# A minibinder for a Lachnospiraceae bS18 acetyltransferase

The starting design is a 65-residue minibinder that lays two helices and the loop between them across strands and loops of its target, the [ribosomal protein bS18]-alanine N-acetyltransferase of Lachnospiraceae. All structures and binding effects here are computed predictions, not experimental results.

Target sequence: MIIRGMKESDLMPLYALEEKCFCPSDRWSMADIRKAYDLEHFFVLVAEQEKKICGYCIVYAVMDSADIGKIAVAPEARGQGIAGELLEKLWEVCAERGIKDVILEVRASNDAARCLYTKYGFETISLRKDYYKEPLEHGLTMQKKLP

Starting binder: MIKAYGYEFTEEEYEEIEEKVEEVLKAGSKEAIKEKLMSYRIEKGFIKAFPGIVVLYSKVMEALQ

Co-folded model of the target and the binder:
Amino acid sequence: MIIRGMKESDLMPLYALEEKCFCPSDRWSMADIRKAYDLEHFFVLVAEQEKKICGYCIVYAVMDSADIGKIAVAPEARGQGIAGELLEKLWEVCAERGIKDVILEVRASNDAARCLYTKYGFETISLRKDYYKEPLEHGLTMQKKLP
Amino acid sequence: MIKAYGYEFTEEEYEEIEEKVEEVLKAGSKEAIKEKLMSYRIEKGFIKAFPGIVVLYSKVMEALQ
Repeated sequence: MIIRGMKESDLMPLYALEEKCFCPSDRWSMADIRKAYDLEHFFVLVAEQEKKICGYCIVYAVMDSADIGKIAVAPEARGQGIAGELLEKLWEVCAERGIKDVILEVRASNDAARCLYTKYGFETISLRKDYYKEPLEHGLTMQKKLP
Repeated sequence: MIKAYGYEFTEEEYEEIEEKVEEVLKAGSKEAIKEKLMSYRIEKGFIKAFPGIVVLYSKVMEALQ
């Protein structure tokens, strides 16, 4: 398994994973993912296993702050620590760029993701009432400060 | 429609973004500007602030160069 930057040829497989991992109201469109690939302030990390994309992380970074816009692991590849490896690679990229602060948003009911983020040093800093739709649900803003 | 940084905005949306840029830059110091950007990010949330937050951060970064 390798963690690498997104290539243009990854667009279709990555969008297929987006559809598998998120309900329609939470999905980024293919056009949005294309823009994240094209735009200077975005970068996309891809987890590849046996030449198949099994996870990804879409990050927006400006100044010394980053937002994780999306992080996902294919359902059939879960339980192998892939999300953690994506985050560890993200820390390396953040260190290279001088990023000191990482923020993400997560559905309050997503216990697995919240547990993972807590393990990797994120703390809940805000609750967003009814932030997610279909189903309607509170969101949490979580923050990790980097050394 | 106004096109900026690969996204499209209504004139009203873009004017609101430009007003926020001016407000943030009025903080003066780089530290105060960072604090205002972080407060905005937390208050809005990325999902609801996107794509306007891209323009906001980009314009502030350009002004700080």

On binder helix 2, K34 and R41 form salt bridges with target D64 and D67, while M38 and I42 rest on target I103 and I125. The backbone from I42 to K48 hydrogen-bonds to target R128, E105 and Y131. On helix 3, V54, Y57 and M61 cover target F42, Y60, V62 and M63. Each mutant is compared with the baseline, the best design up to that point.

## Y5L and M38P

The calculation strongly disfavors Y5L with M38P. Binder Y5 only grazes target L39, whereas M38 lies against target D101 and I103. The mutant has no reliable pose. Proline probably disrupts helix 2, although the edits are not tested separately.

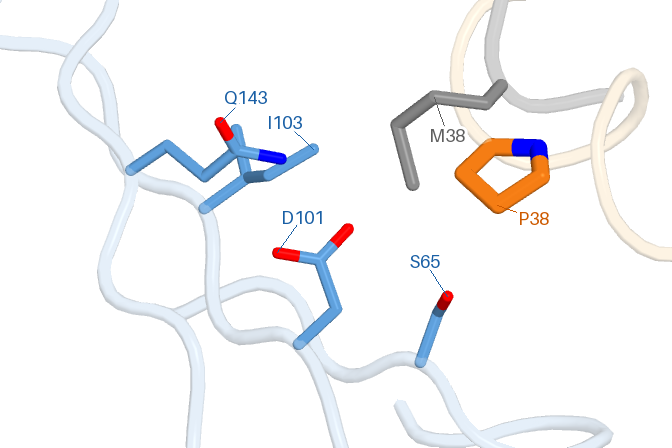
M38P on the earlier pose near target D101 and I103, with the old side chain gray, the new one orange and target residues blue. Here and below, any dashes link polar atoms that lie close in one sampled model; some don't hold up in repeat predictions, and the text doesn't count them.

## E43M and Y57V

E43M with Y57V is disfavored. In the baseline, the backbone of E43 bonds to target R128, and Y57 covers target Y60 and V62. Valine may reach that surface poorly, but the mutant's placement is too uncertain to tell.

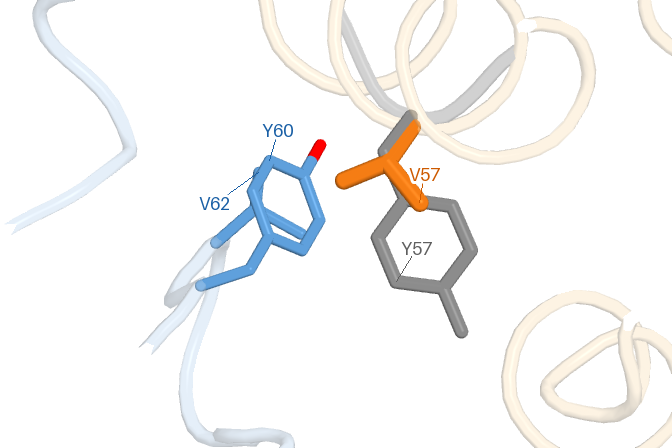
Y57V overlaid on the earlier pose, beside target Y60 and V62.

## E43N

On its own, E43N is disfavored. The bond to target R128 uses backbone atoms that asparagine also has, yet no dependable pose emerges. The contacts do not explain this result.

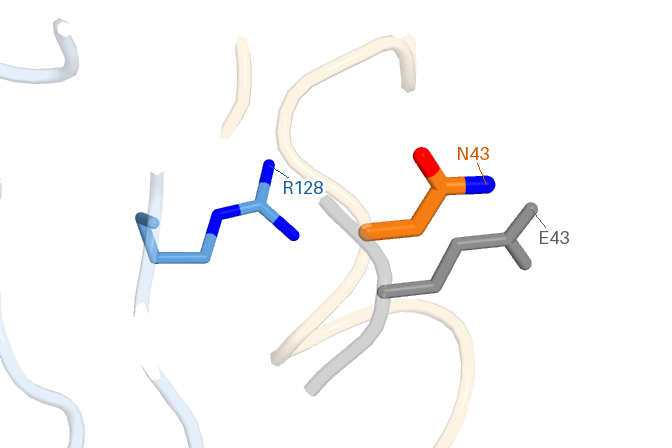
E43N overlaid on the earlier pose, with target R128.

## Y57I

The calculation is indifferent to Y57I, and the starting design remains the baseline. Isoleucine meets target Y60 and V62 as tyrosine does, which suggests that this contact needs no aromatic ring.

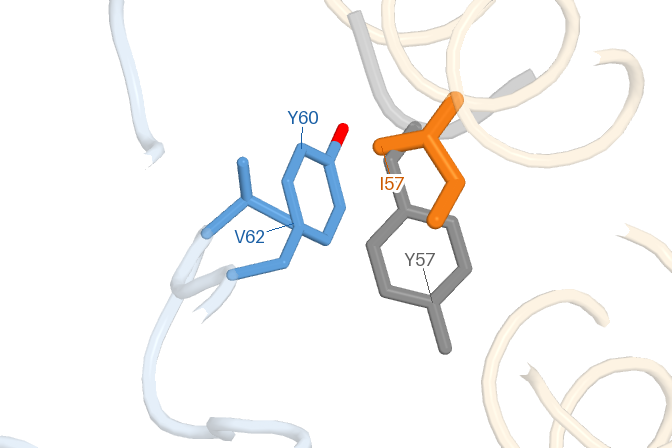
Y57I with target Y60 and V62.

## M38R and A49M

M38R with A49M is favored and becomes the baseline. Where M38 leans on target D101 and I103, arginine forms salt bridges with target D64 and D101. Binder position 49 makes no lasting contact before or after. Charge pairing is a plausible cause, though neither edit is isolated.

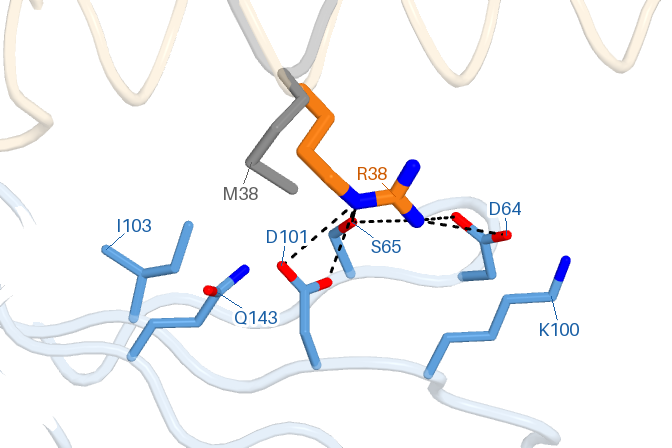
M38R among target D64, D101 and I103.

## I42E and F46K

Combining I42E and F46K is heavily disfavored. Binder I42 sits on target I103 and I125, and binder F46 on target Y60, D67 and G69. The mutant cannot be placed reliably, perhaps because charged groups are costly to bury where nonpolar ones fit.

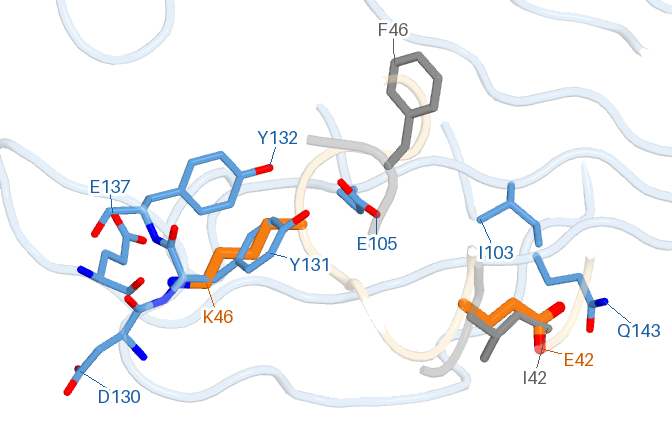
I42E and F46K on the earlier pose, near target I103, E105 and Y131.

## F46Y and F50S

The calculation disfavors F46Y with F50S. The binder shifts, and residue 46 trades its packing site and its backbone bond to target E105 for a backbone bond to target Y131. Serine keeps none of F50's contacts with target W28, D32 and F42. Either edit could unseat the loop.

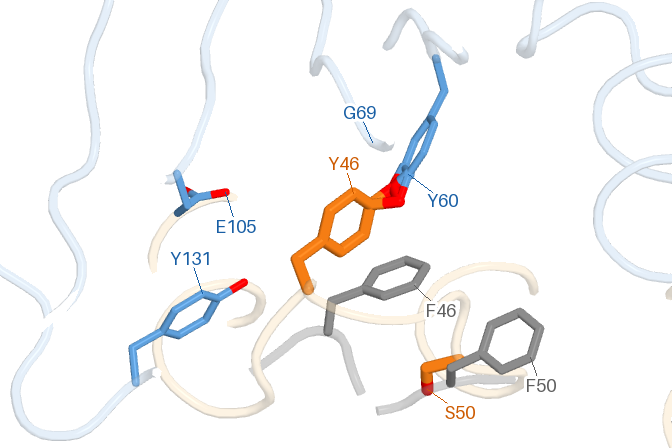
F46Y and F50S, with the old binder laid onto the new pose, near target Y60, E105 and Y131.

## Y57Q

Y57Q is disfavored against this baseline. Tyrosine here rests on target V62 and M63; glutamine keeps the first, loses the second and hydrogen-bonds to target Y60. In this setting, the new bond apparently fails to repay the lost packing.

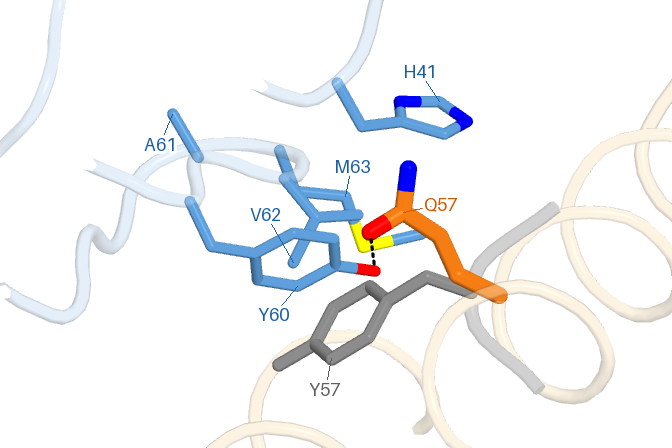
Y57Q beside target Y60, V62 and M63.

## G45Y

G45Y is disfavored by a wide margin. The binder's loop glycine only brushes target E105, R128 and Y131, and tyrosine leaves no credible pose. The loop may need glycine's small size or its unusual backbone angles.

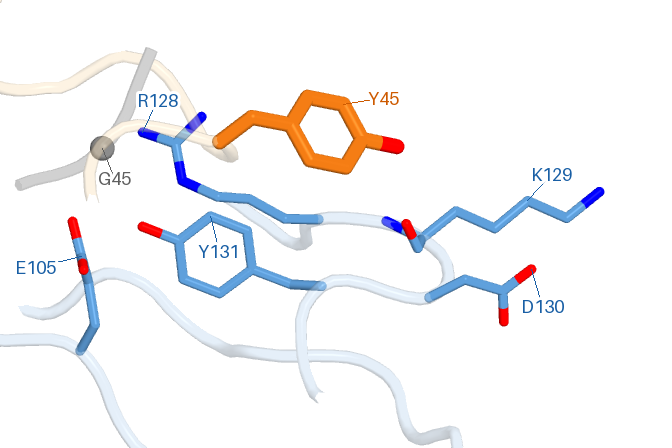
G45Y on the earlier pose, among target E105, R128 and Y131.

## S58E

The calculation favors S58E, which is carried forward. Serine has no stable partner, whereas glutamate extends from helix 3 to hydrogen-bond with target H41 and Y60. Its longer reach and accepting oxygens seem to outweigh some packing lost elsewhere. Binder R41 also gains a salt bridge to target E105.

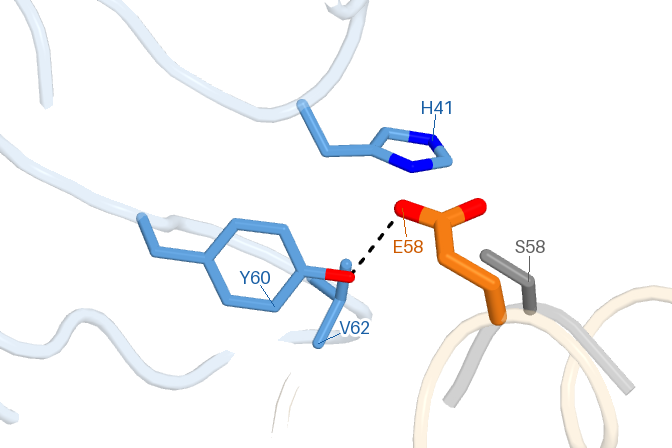
S58E with target H41, Y60 and V62.

## I42N

The single edit I42N is strongly disfavored. Isoleucine lies against target I125, and with the similarly sized but polar asparagine the pose becomes uncertain. This points to a need for a nonpolar side chain, consistent with the mutant containing I42E.

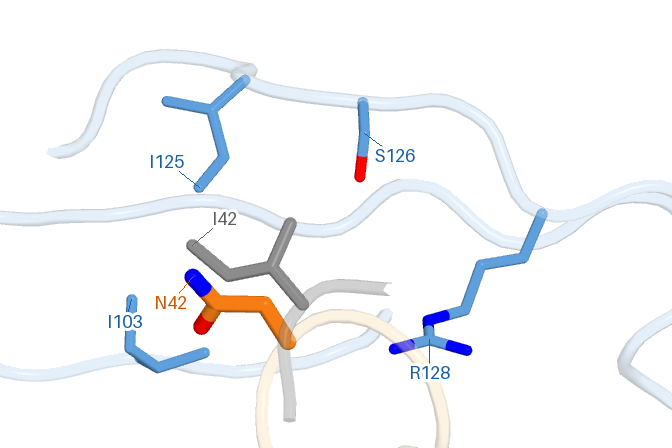
I42N near target I103, I125 and R128.

## R38F and I47Y

Together, R38F and I47Y are favored, and both enter the baseline. Residue 38 exchanges a salt bridge to target D101 for nonpolar contact with target I103. Binder Y47 retains isoleucine's backbone bonds and its packing against target Y131 and Y132, and adds hydrogen bonds to target D26 and the backbone of target S25. Its ring and hydroxyl appear to suit this mixed site, but the edits' shares are unknown.

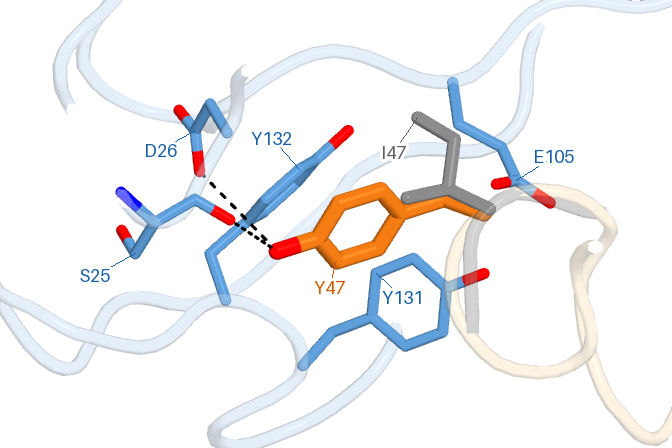
I47Y among target S25, D26, Y131 and Y132.

## I33K and Y47I

I33K with the reversion Y47I is disfavored. Lysine loses I33's faint contact with target M63. Residue 47 gives up its hydrogen bonds and moves to target W28 and F42, while binder F46 and K48 lose backbone bonds to the target. The loop's displacement may explain the result, though I33K could contribute.

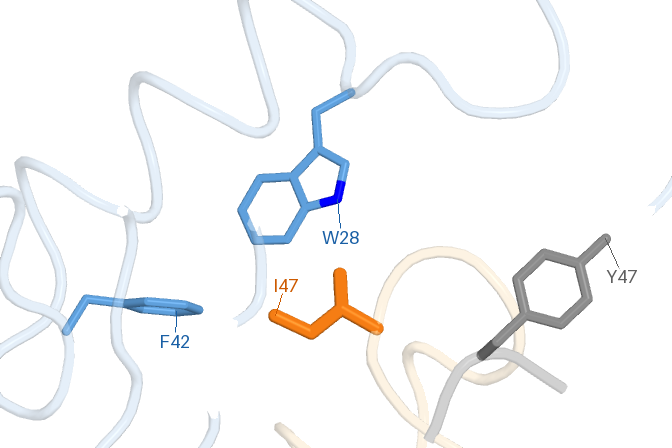
Y47I, with the old binder laid onto the new pose, beside target W28 and F42.

## F38T

The calculation disfavors F38T. Phenylalanine reaches target I103, but threonine holds no steady contact, presumably because it is too short to span the gap.

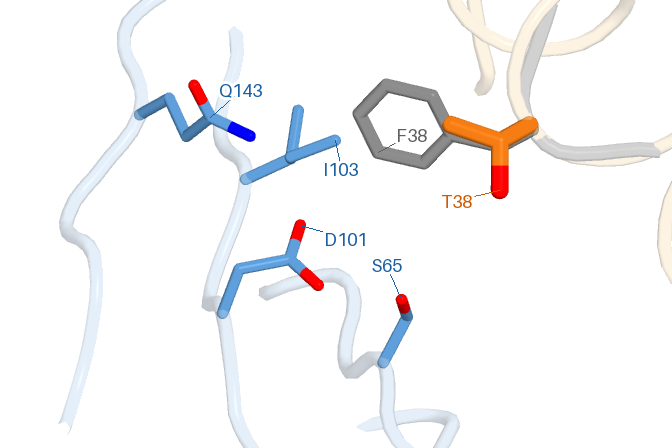
F38T near target D101 and I103.

## G52R

G52R is favored and is kept. Neither residue engages the target steadily, although binder M61 gains contact with target V62. Direct contacts offer no explanation; replacing a flexible glycine may stabilize helix 3.

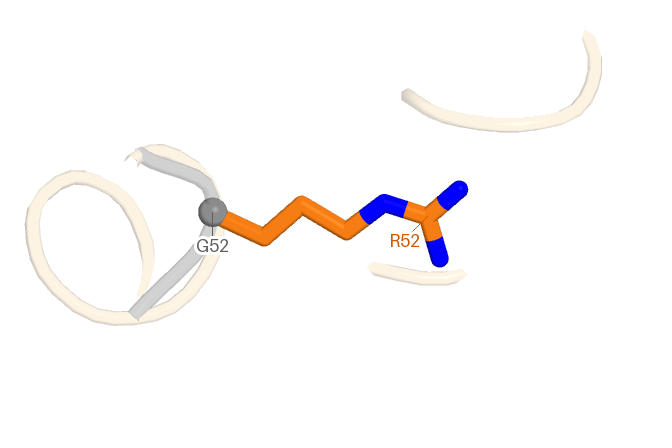
G52R, with no target residue close enough to draw.

## Y57Q on the current baseline

Y57Q is now favored and joins the baseline. Glutamine lies against target Y60 and V62 just as tyrosine does. Target Y60 also gains a backbone bond from binder V54 and packing from binder E58. The same edit was disfavored before positions 38, 47, 52 and 58 changed, so its value depends on context, possibly on the neighboring glutamate.

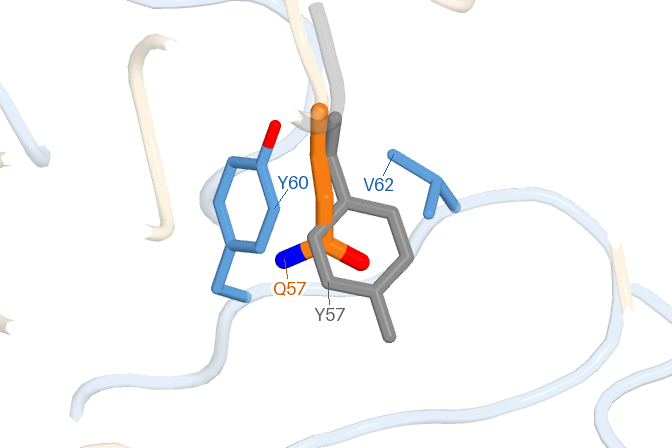
Y57Q with target Y60 and V62.

## L37F and M61A

The calculation sharply disfavors L37F with M61A. Phenylalanine makes fuller contact with target M63 than leucine does, but alanine only skims target V62 and M63, where methionine covers both along with target H41. Losing that cover is the likelier cause, though the edits are not separated.

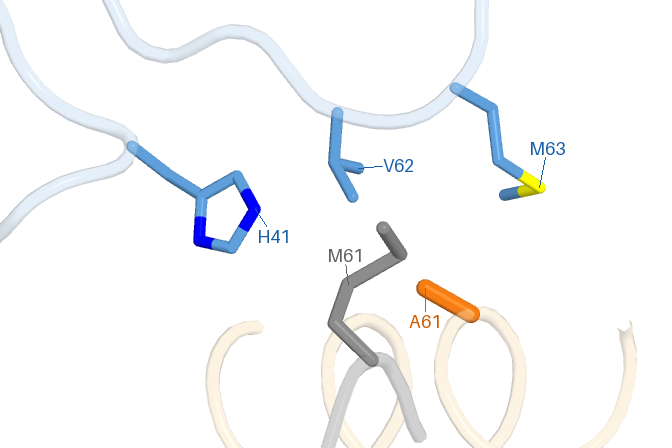
M61A beside target H41, V62 and M63.

## K48H

K48H is neither favored nor disfavored, so lysine stays. Histidine preserves both the backbone bond and the packing with target Y131, suggesting that lysine's charge matters little here.

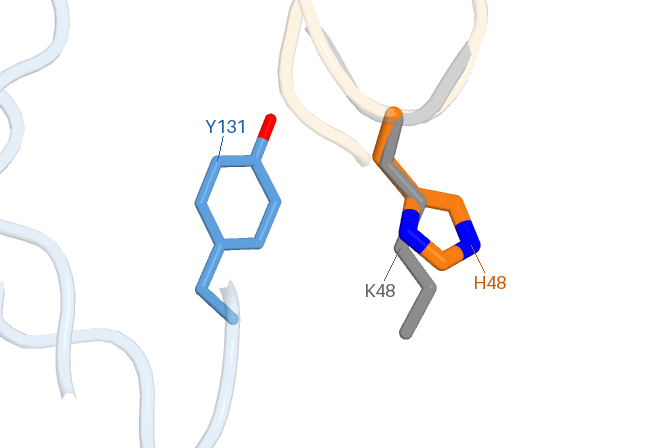
K48H with target Y131.

## F46N and Y47L

F46N with Y47L is strongly disfavored. Asparagine loses F46's hold on target W28, Y60, D67, G69 and E105. Leucine lacks Y47's hydrogen bonds and settles against target R27 and W28. Binder I42 and E43 also lose their bonds to target R128, so the disturbance spreads beyond the loop.

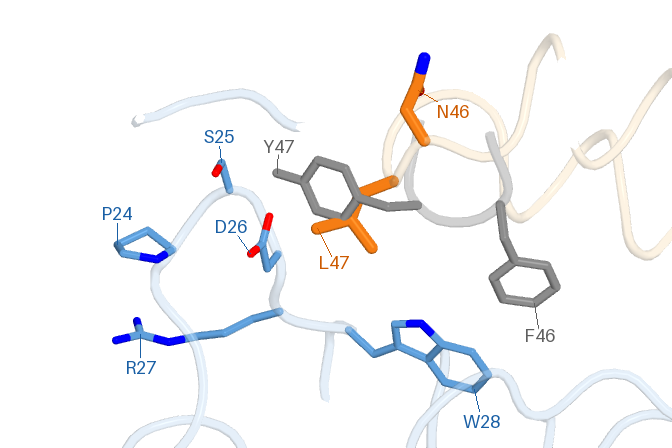
F46N and Y47L, with the old binder laid onto the new pose, near target S25, D26, R27 and W28.

## The final design

The best design carries M38F, I47Y, A49M, G52R, Y57Q and S58E. The calculation strongly favors it over the start and predicts its interface with confidence.

Final binder: MIKAYGYEFTEEEYEEIEEKVEEVLKAGSKEAIKEKLFSYRIEKGFYKMFPRIVVLQEKVMEALQ

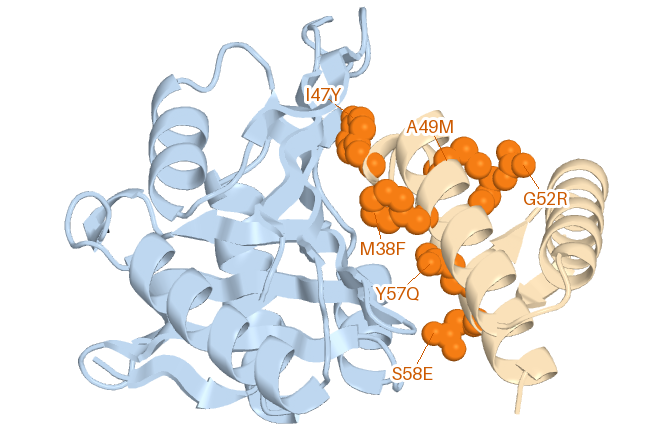
The final complex, with the target pale blue, the binder pale orange and side chains that differ from the start as orange spheres.

## What this target asks of a binder

The predictions favor a binder whose backbone, from position 42 to 48, stays bonded to target R128, E105 and Y131. Within that stretch they prefer nonpolar isoleucine at 42, glutamate at 43, glycine at 45 and, on the evidence of paired edits, phenylalanine at 46 and a tyrosine at 47 that reaches target S25 and D26. Binder position 38 does best with a side chain long enough to meet either target I103 or the nearby acidic residues.

On helix 3, the predictions favor glutamate at 58, facing target H41 and Y60, and probably a long nonpolar residue at 61. Arginine is preferred to glycine at 52, while the choice at 57 depends on the rest of the binder.

They argue against polar residues at binder position 42, bulk at 45 and a short side chain at 38. Less directly, they also argue against proline within helix 2, alanine at 61 and removing the rings at 46, 47 and 50.